# Tuning a minibinder against a DUF2087 domain

The surface this binder covers is mostly helical. It has aromatic and other nonpolar side chains at its centre, and loops carrying polar and acidic residues around its edge. It belongs to a DUF2087 domain-containing protein from Bacillota, and the sequence shown may be just one domain of that protein.

Target sequence: MSTTELYFEIEKFQDSEGRLTLFPAKRRNKIISLFYLATKFEADVIYTEKQINEIIEANHTFQDKWLLRRELINLGLLCRLTDGSEYWLSKEPPLIENLLL

The binder is a helical minibinder of 77 residues.

Starting binder sequence: QSIIERIKEAVSSFLSSKDSSYRSLSRRLKDIIKSANESDDEEERREARAALFGAQFALAFGDEKLLKSVVEKLSKQ

In silico complex, binder last:
Amino acid sequence: MSTTELYFEIEKFQDSEGRLTLFPAKRRNKIISLFYLATKFEADVIYTEKQINEIIEANHTFQDKWLLRRELINLGLLCRLTDGSEYWLSKEPPLIENLLL
Amino acid sequence: QSIIERIKEAVSSFLSSKDSSYRSLSRRLKDIIKSANESDDEEERREARAALFGAQFALAFGDEKLLKSVVEKLSKQ
């Protein structure tokens, strides 16, 4: 399963600028979309909550950055301190192929 | 120069240089995607976005081996 094939599975949920236009209903599409959104962050960077929200806001059109941030955390792609002062991409994320079995 | 070749060049240059950073490559790829989004050629946009996703996926999760495979796939097109 290639990243090109994964991208084409969620292409229909994007606008002409590559922003998610909705959060997909099917589990497979949700997972691929969350990994796609995670690629908008940089590895080895510590973000504030405001910075996370700004990046998520810039990459979707349905004004629900809280949902997307929660889903990124719940899937294990995004990590944070309990007090929400620091966010970062997981250094040990789940393997997408294991999630899509 | 096609958008696909620009992506290939950006990733290849990163892989061959010890001084390149993930952040620098990520920003360069974001600039390339802006050009792709402005293209009237829908097939070029689709292919560019798929290639960019592959490169950005590899950068986000820190896998140089995956970056090399992205370049190899682009070279076979």

Every structure and binding effect described here is computed, and none has been measured. Each trial makes one mutation in the parent sequence, meaning the best design up to that point.

## 1. What does aspartate do at position 26?

S26D changes a serine on the binder's second helix that only grazes the target's E42. The prediction comes out about level, and the parent sequence stays.

The aspartate puts a negative charge near the acidic E42. Elsewhere, binder F61 picks up target A38, while binder F57 loses target T39. The like charges carry no evident cost, perhaps because solvent screens them.

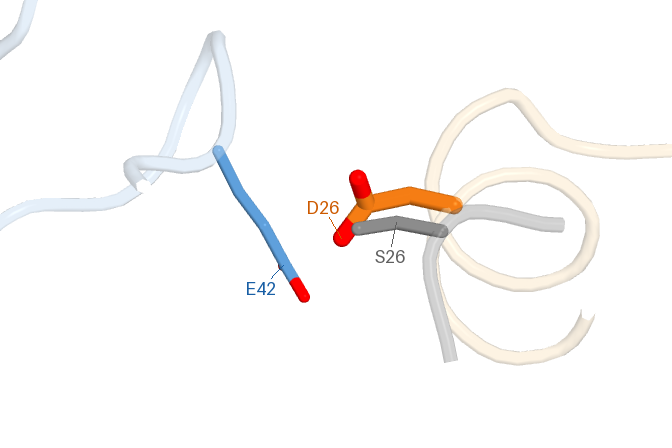
S26D beside target E42, with the old side chain in gray, the new one in orange and target residues in blue. Only one of the repeated predictions is pictured each time, with dashes for its possible hydrogen bonds; the discussion ignores those that don't recur across predictions.

## 2. What happens when glycine 54 gains a methyl group?

G54A sits on the binder's third helix, where the glycine makes only glancing contact with target T3. The mutant comes out ahead in the prediction and becomes the parent sequence.

The new methyl rests against T3, probably filling a small gap, and alanine also favors a helix more than glycine does. Binder F61 and F57 shift their contacts just as in trial 1, so those shifts are unlikely to explain the gain.

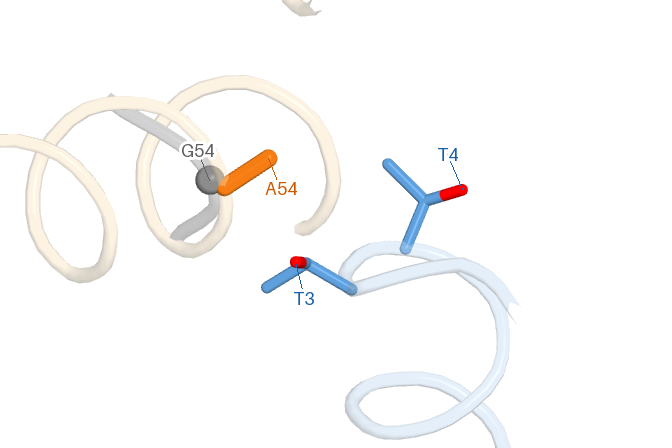
G54A with target T3 and T4.

## 3. How does arginine compare with asparagine at 37?

N37R replaces a second-helix residue that lies against target E17 and hydrogen-bonds to its backbone. The result is expected to be a weaker binder, and the mutation is dropped.

Arginine near a glutamate might suggest a salt bridge, but R37 hardly reaches E17. Binder R49 gains a hydrogen bond to target Y7, evidently without making up the loss. The shorter asparagine seems to fit this loop better.

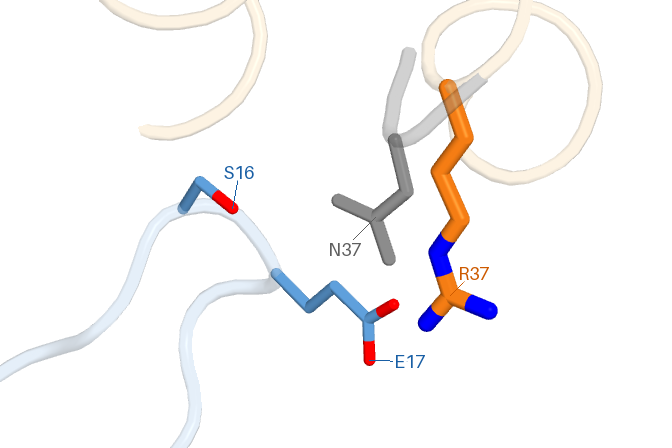
N37R with target S16 and E17.

## 4. What does a positive charge do at position 26?

S26R returns to the serine that skims target E42. Predicted binding is essentially unchanged, so the serine stays.

R26 lies along E42 and donates a hydrogen bond to the backbone of target T39. The contacts look sensible, and they do not explain the lack of a gain.

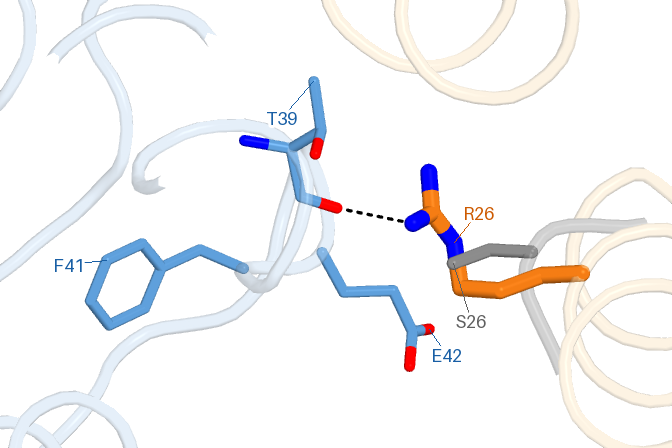
S26R with target T39, F41 and E42.

## 5. Phenylalanine or leucine at position 57?

F57L changes a third-helix residue whose ring touches target T3, F35 and I96. Leucine is expected to give a stronger binder, and it joins G54A in the parent sequence.

L57 nestles against F35 and T39, and the interface adjusts around it. Binder F61 reaches target L89 while leaving F35. On the fourth helix, L66 meets target T3 and K73 forms a salt bridge with target E5, although binder N37 loses its hold on target E17. The smaller side chain may let the fourth helix settle against the target while keeping this spot nonpolar.

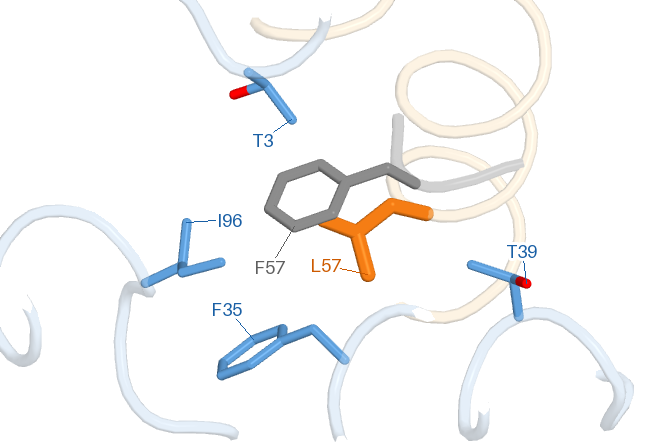
F57L with target T3, F35, T39 and I96.

## 6. How does methionine fare at position 60?

A60M lengthens a third-helix alanine that lightly brushes target A38, F41, A43 and L89. This design comes out behind in the prediction and is set aside.

M60 does make closer contact, with target F35, A38 and T39. But binder F53 loses target T3, and binder F61 gives up A38 and L77 while regaining F35. The methionine probably crowds its neighbors, gaining contacts at their expense.

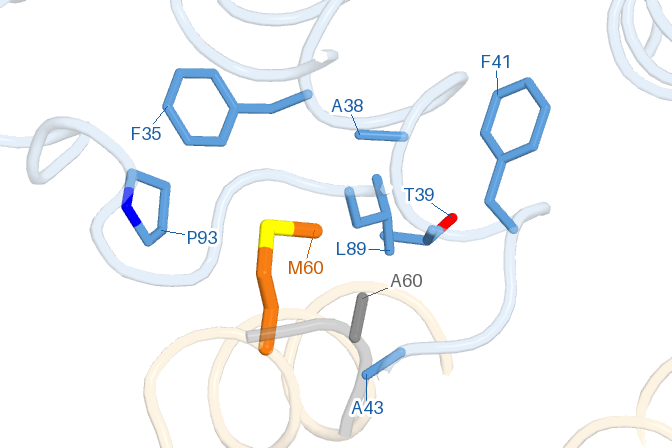
A60M with target F35, A38, T39, F41, A43, L89 and P93.

## 7. What if leucine 66 becomes acidic?

L66E alters the fourth-helix leucine resting on target T3. The prediction puts mutant and parent roughly even, and the leucine is retained.

E66 finds no lasting partner, and the salt bridge from binder K73 to target E5 disappears. Meanwhile, binder N37 returns to target E17 and binder F61 to target F35. These changes may cancel out, and the leucine's contact appears dispensable.

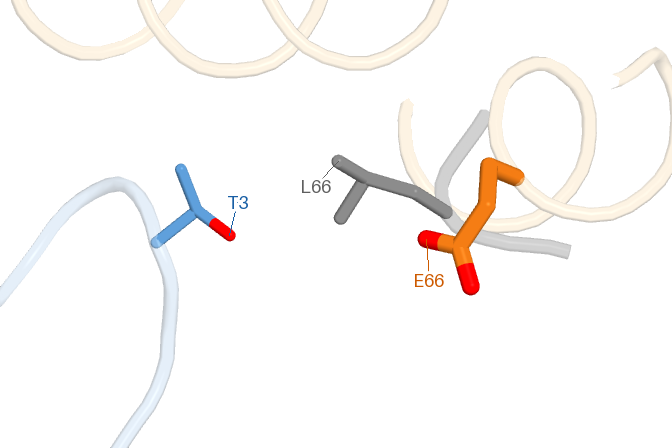
L66E with target T3.

## 8. What does a longer side chain do at position 50?

A50M replaces a third-helix alanine tucked against target T4, Y7 and F8. The mutant falls far behind in the prediction, and the alanine stays.

The model no longer places the binder on the target with any confidence, so there are no new contacts to interpret. Most likely the helices approach so closely here that a methionine has nowhere to go.

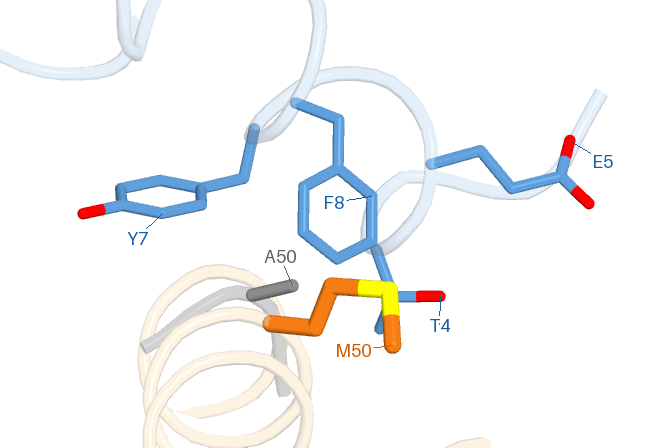
A50M with target T4, E5, Y7 and F8.

## 9. How does lysine compare with leucine at 57?

L57K swaps the leucine that sits against target F35 and T39 for a charged residue. A much weaker binder is expected, so the parent sequence is unchanged.

The binder shifts its pose, K57 makes no consistent contact, and binder L66 leaves target T3. Burying a charge without a partner is costly, which would explain why this spot accommodates phenylalanine and leucine so much better than lysine.

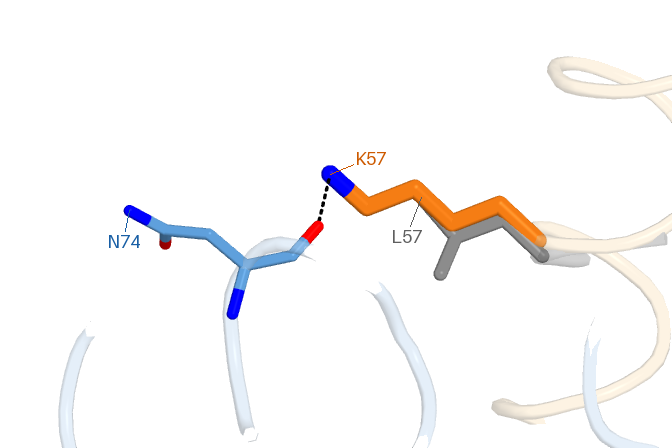
L57K with target N74, showing the old binder laid onto the new pose.

## 10. What does arginine 26 do in the current parent?

S26R is now made in a parent carrying F57L, where the serine has no stable contact with the target. This time it comes out ahead in the prediction and is carried forward.

R26 again lies along target E42, but its hydrogen bond goes to the backbone of K40 rather than T39. F57L is the only sequence difference from trial 4, and it may position the binder so that the arginine reaches a better partner. A mutation's value can depend on the rest of the design.

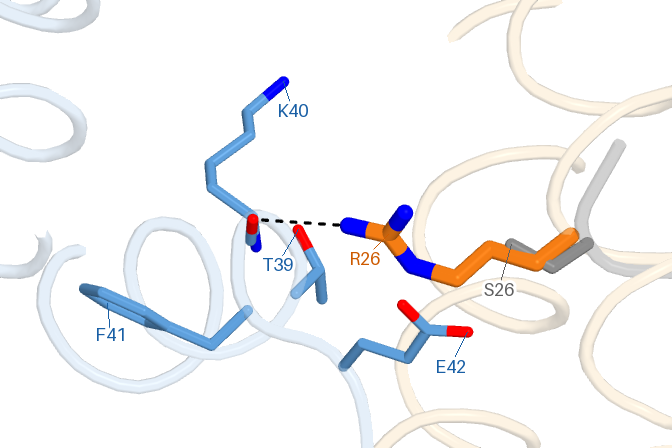
S26R with target T39, K40, F41 and E42.

## 11. What does arginine 37 do in the current parent?

N37R is also revisited, with the asparagine once more lying against target E17, though without its original hydrogen bond. The mutant comes out well behind in the prediction and is discarded.

As before, R37 only skims E17. Both trials suggest that a compact side chain suits this loop, although so modest a contact change does not explain the size of the drop.

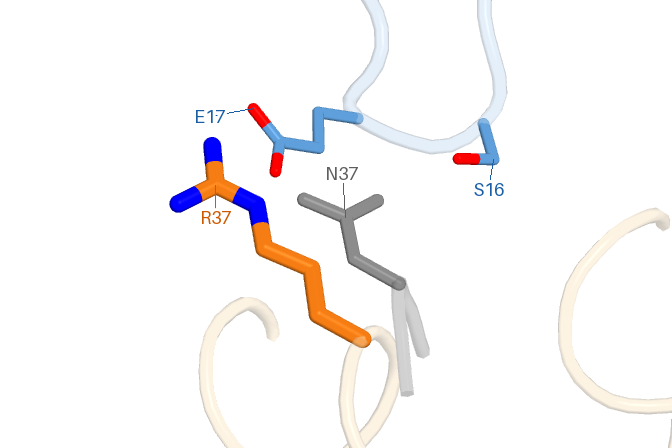
N37R with target S16 and E17.

## 12. What follows from reversing the charge at 72?

E72K changes a fourth-helix glutamate that has no regular contact with the target. Predicted binding stays about where it was, and so does the parent sequence.

The lysine finds no partner either. This position is probably too far from the target for its charge to matter much.

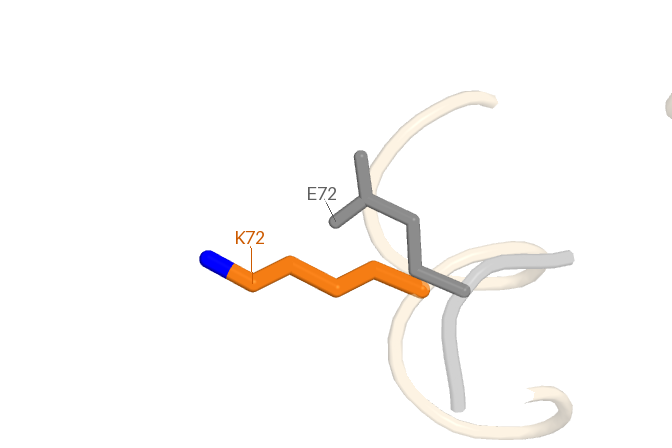
E72K, with no target residue near enough to be drawn.

## 13. What happens without the side chain at 49?

R49G removes a third-helix arginine that lies against target Y7 and hydrogen-bonds to the backbone of target S16. The mutant is expected to be a far weaker binder and is not kept.

Glycine retains only a faint contact with Y7. Farther away, binder R23 loses its salt bridge to target E42, and binder R26 its hydrogen bond to target K40. The arginine may help hold the whole binder in position, though glycine could also loosen the helix, and this trial cannot separate the two effects.

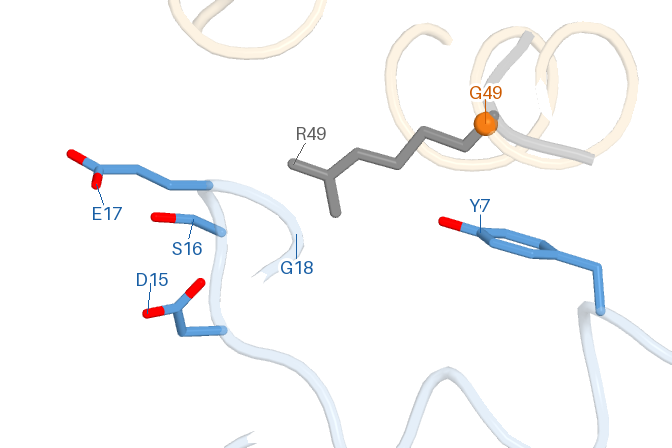
R49G with target Y7, D15, S16, E17 and G18.

## 14. How does glutamine compare with arginine at 46?

R46Q changes a third-helix arginine that leans on target F8 and E11 and forms a salt bridge with the latter. The prediction puts this design far behind, and the arginine remains.

Q46 still touches E11 and adds a hydrogen bond to target Y7, but the salt bridge and the F8 contact are gone. The site appears to need arginine's charge, its reach, or both.

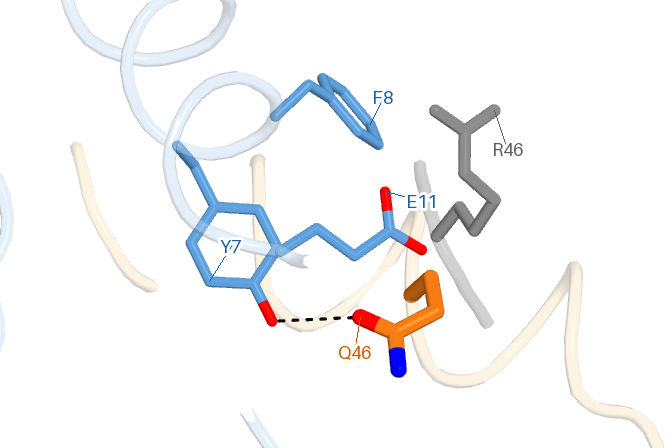
R46Q with target Y7, F8 and E11.

## 15. What if leucine 66 becomes basic?

L66R goes back to the leucine beside target T3. It is expected to make a weaker binder, so the leucine stays.

R66 hydrogen-bonds to T3 and forms a salt bridge with target E97, so the contacts do not explain the decline. Since glutamate was tolerated here, losing the leucine is unlikely to be the whole cause. Arginine's bulk or positive charge may be the difficulty.

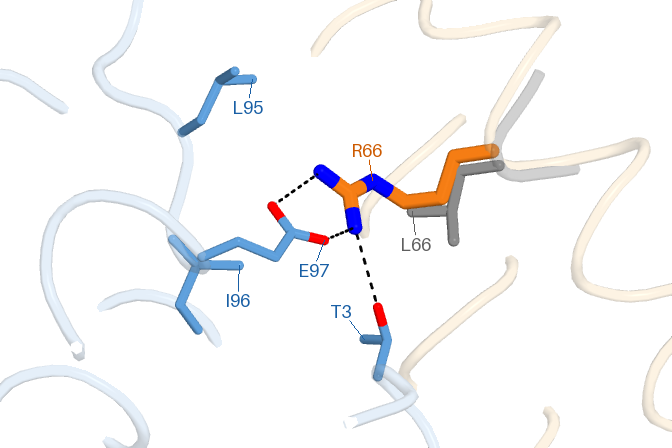
L66R with target T3, L95, I96 and E97.

## 16. What does glutamate do at position 33?

I33E replaces a second-helix isoleucine that makes no sustained contact with the target. The mutant comes out ahead in the prediction and becomes the parent sequence.

E33 forms a salt bridge with target K40. The likely benefit is that a nonpolar residue with no partner on the target now complements a nearby charge, without disturbing the other contacts.

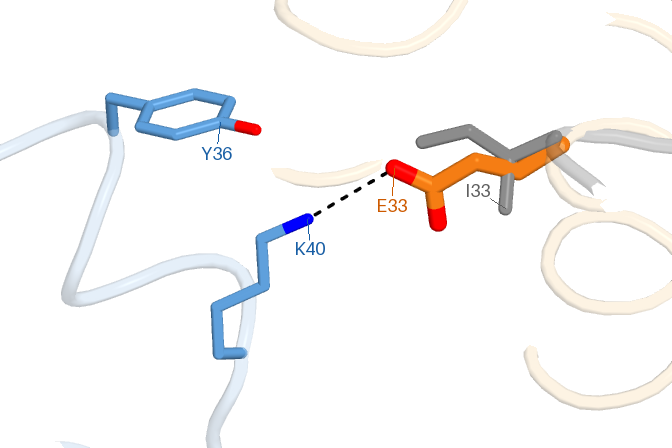
I33E with target Y36 and K40.

## What this target wants from a binder

The best design overall carries S26R+I33E+G54A+F57L. It is expected to be a much stronger binder than the starting design, and its interface is predicted with confidence.

Final binder sequence: QSIIERIKEAVSSFLSSKDSSYRSLRRRLKDIEKSANESDDEEERREARAALFAAQLALAFGDEKLLKSVVEKLSKQ

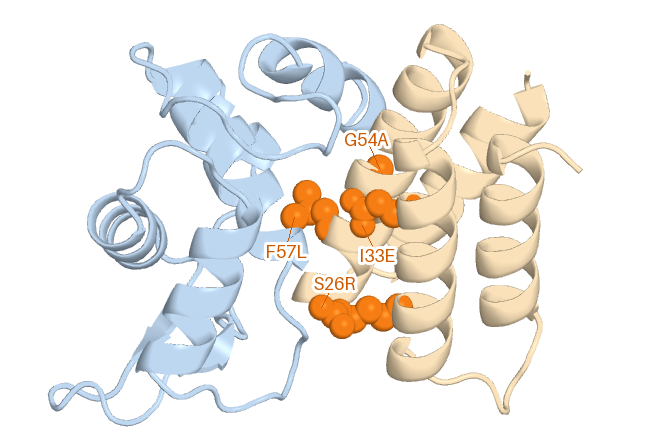
The final complex, with the target in pale blue, the binder in pale orange and the side chains that differ from the start as orange spheres.

The predictions favor a closely fitted, nonpolar centre on the binder's third helix. That means alanine at 50 and 54, facing the target's first helix, leucine at 57 against target F35 and T39, and a small residue at 60. Binder F53 spans target T3, Y7, F35, Y36 and T39, and binder F61 covers target A38, L77, L89 and P93, though neither was mutated.

Around that centre, they favor polar residues matched to specific partners. Binder R46 pairs with target E11, and binder R49 holds target Y7 and the S16 backbone. In the final model, binder R23 and R26 both form salt bridges with target E42, binder E33 pairs with target K40, and the compact N37 rests against target E17.

The predictions argue against methionine at 50 or 60, lysine at 57, arginine at 37 or 66, and replacing R46 with glutamine or R49 with glycine. They favor extra contacts only where the new side chain fits without displacing its neighbors, and even then a gain is not assured.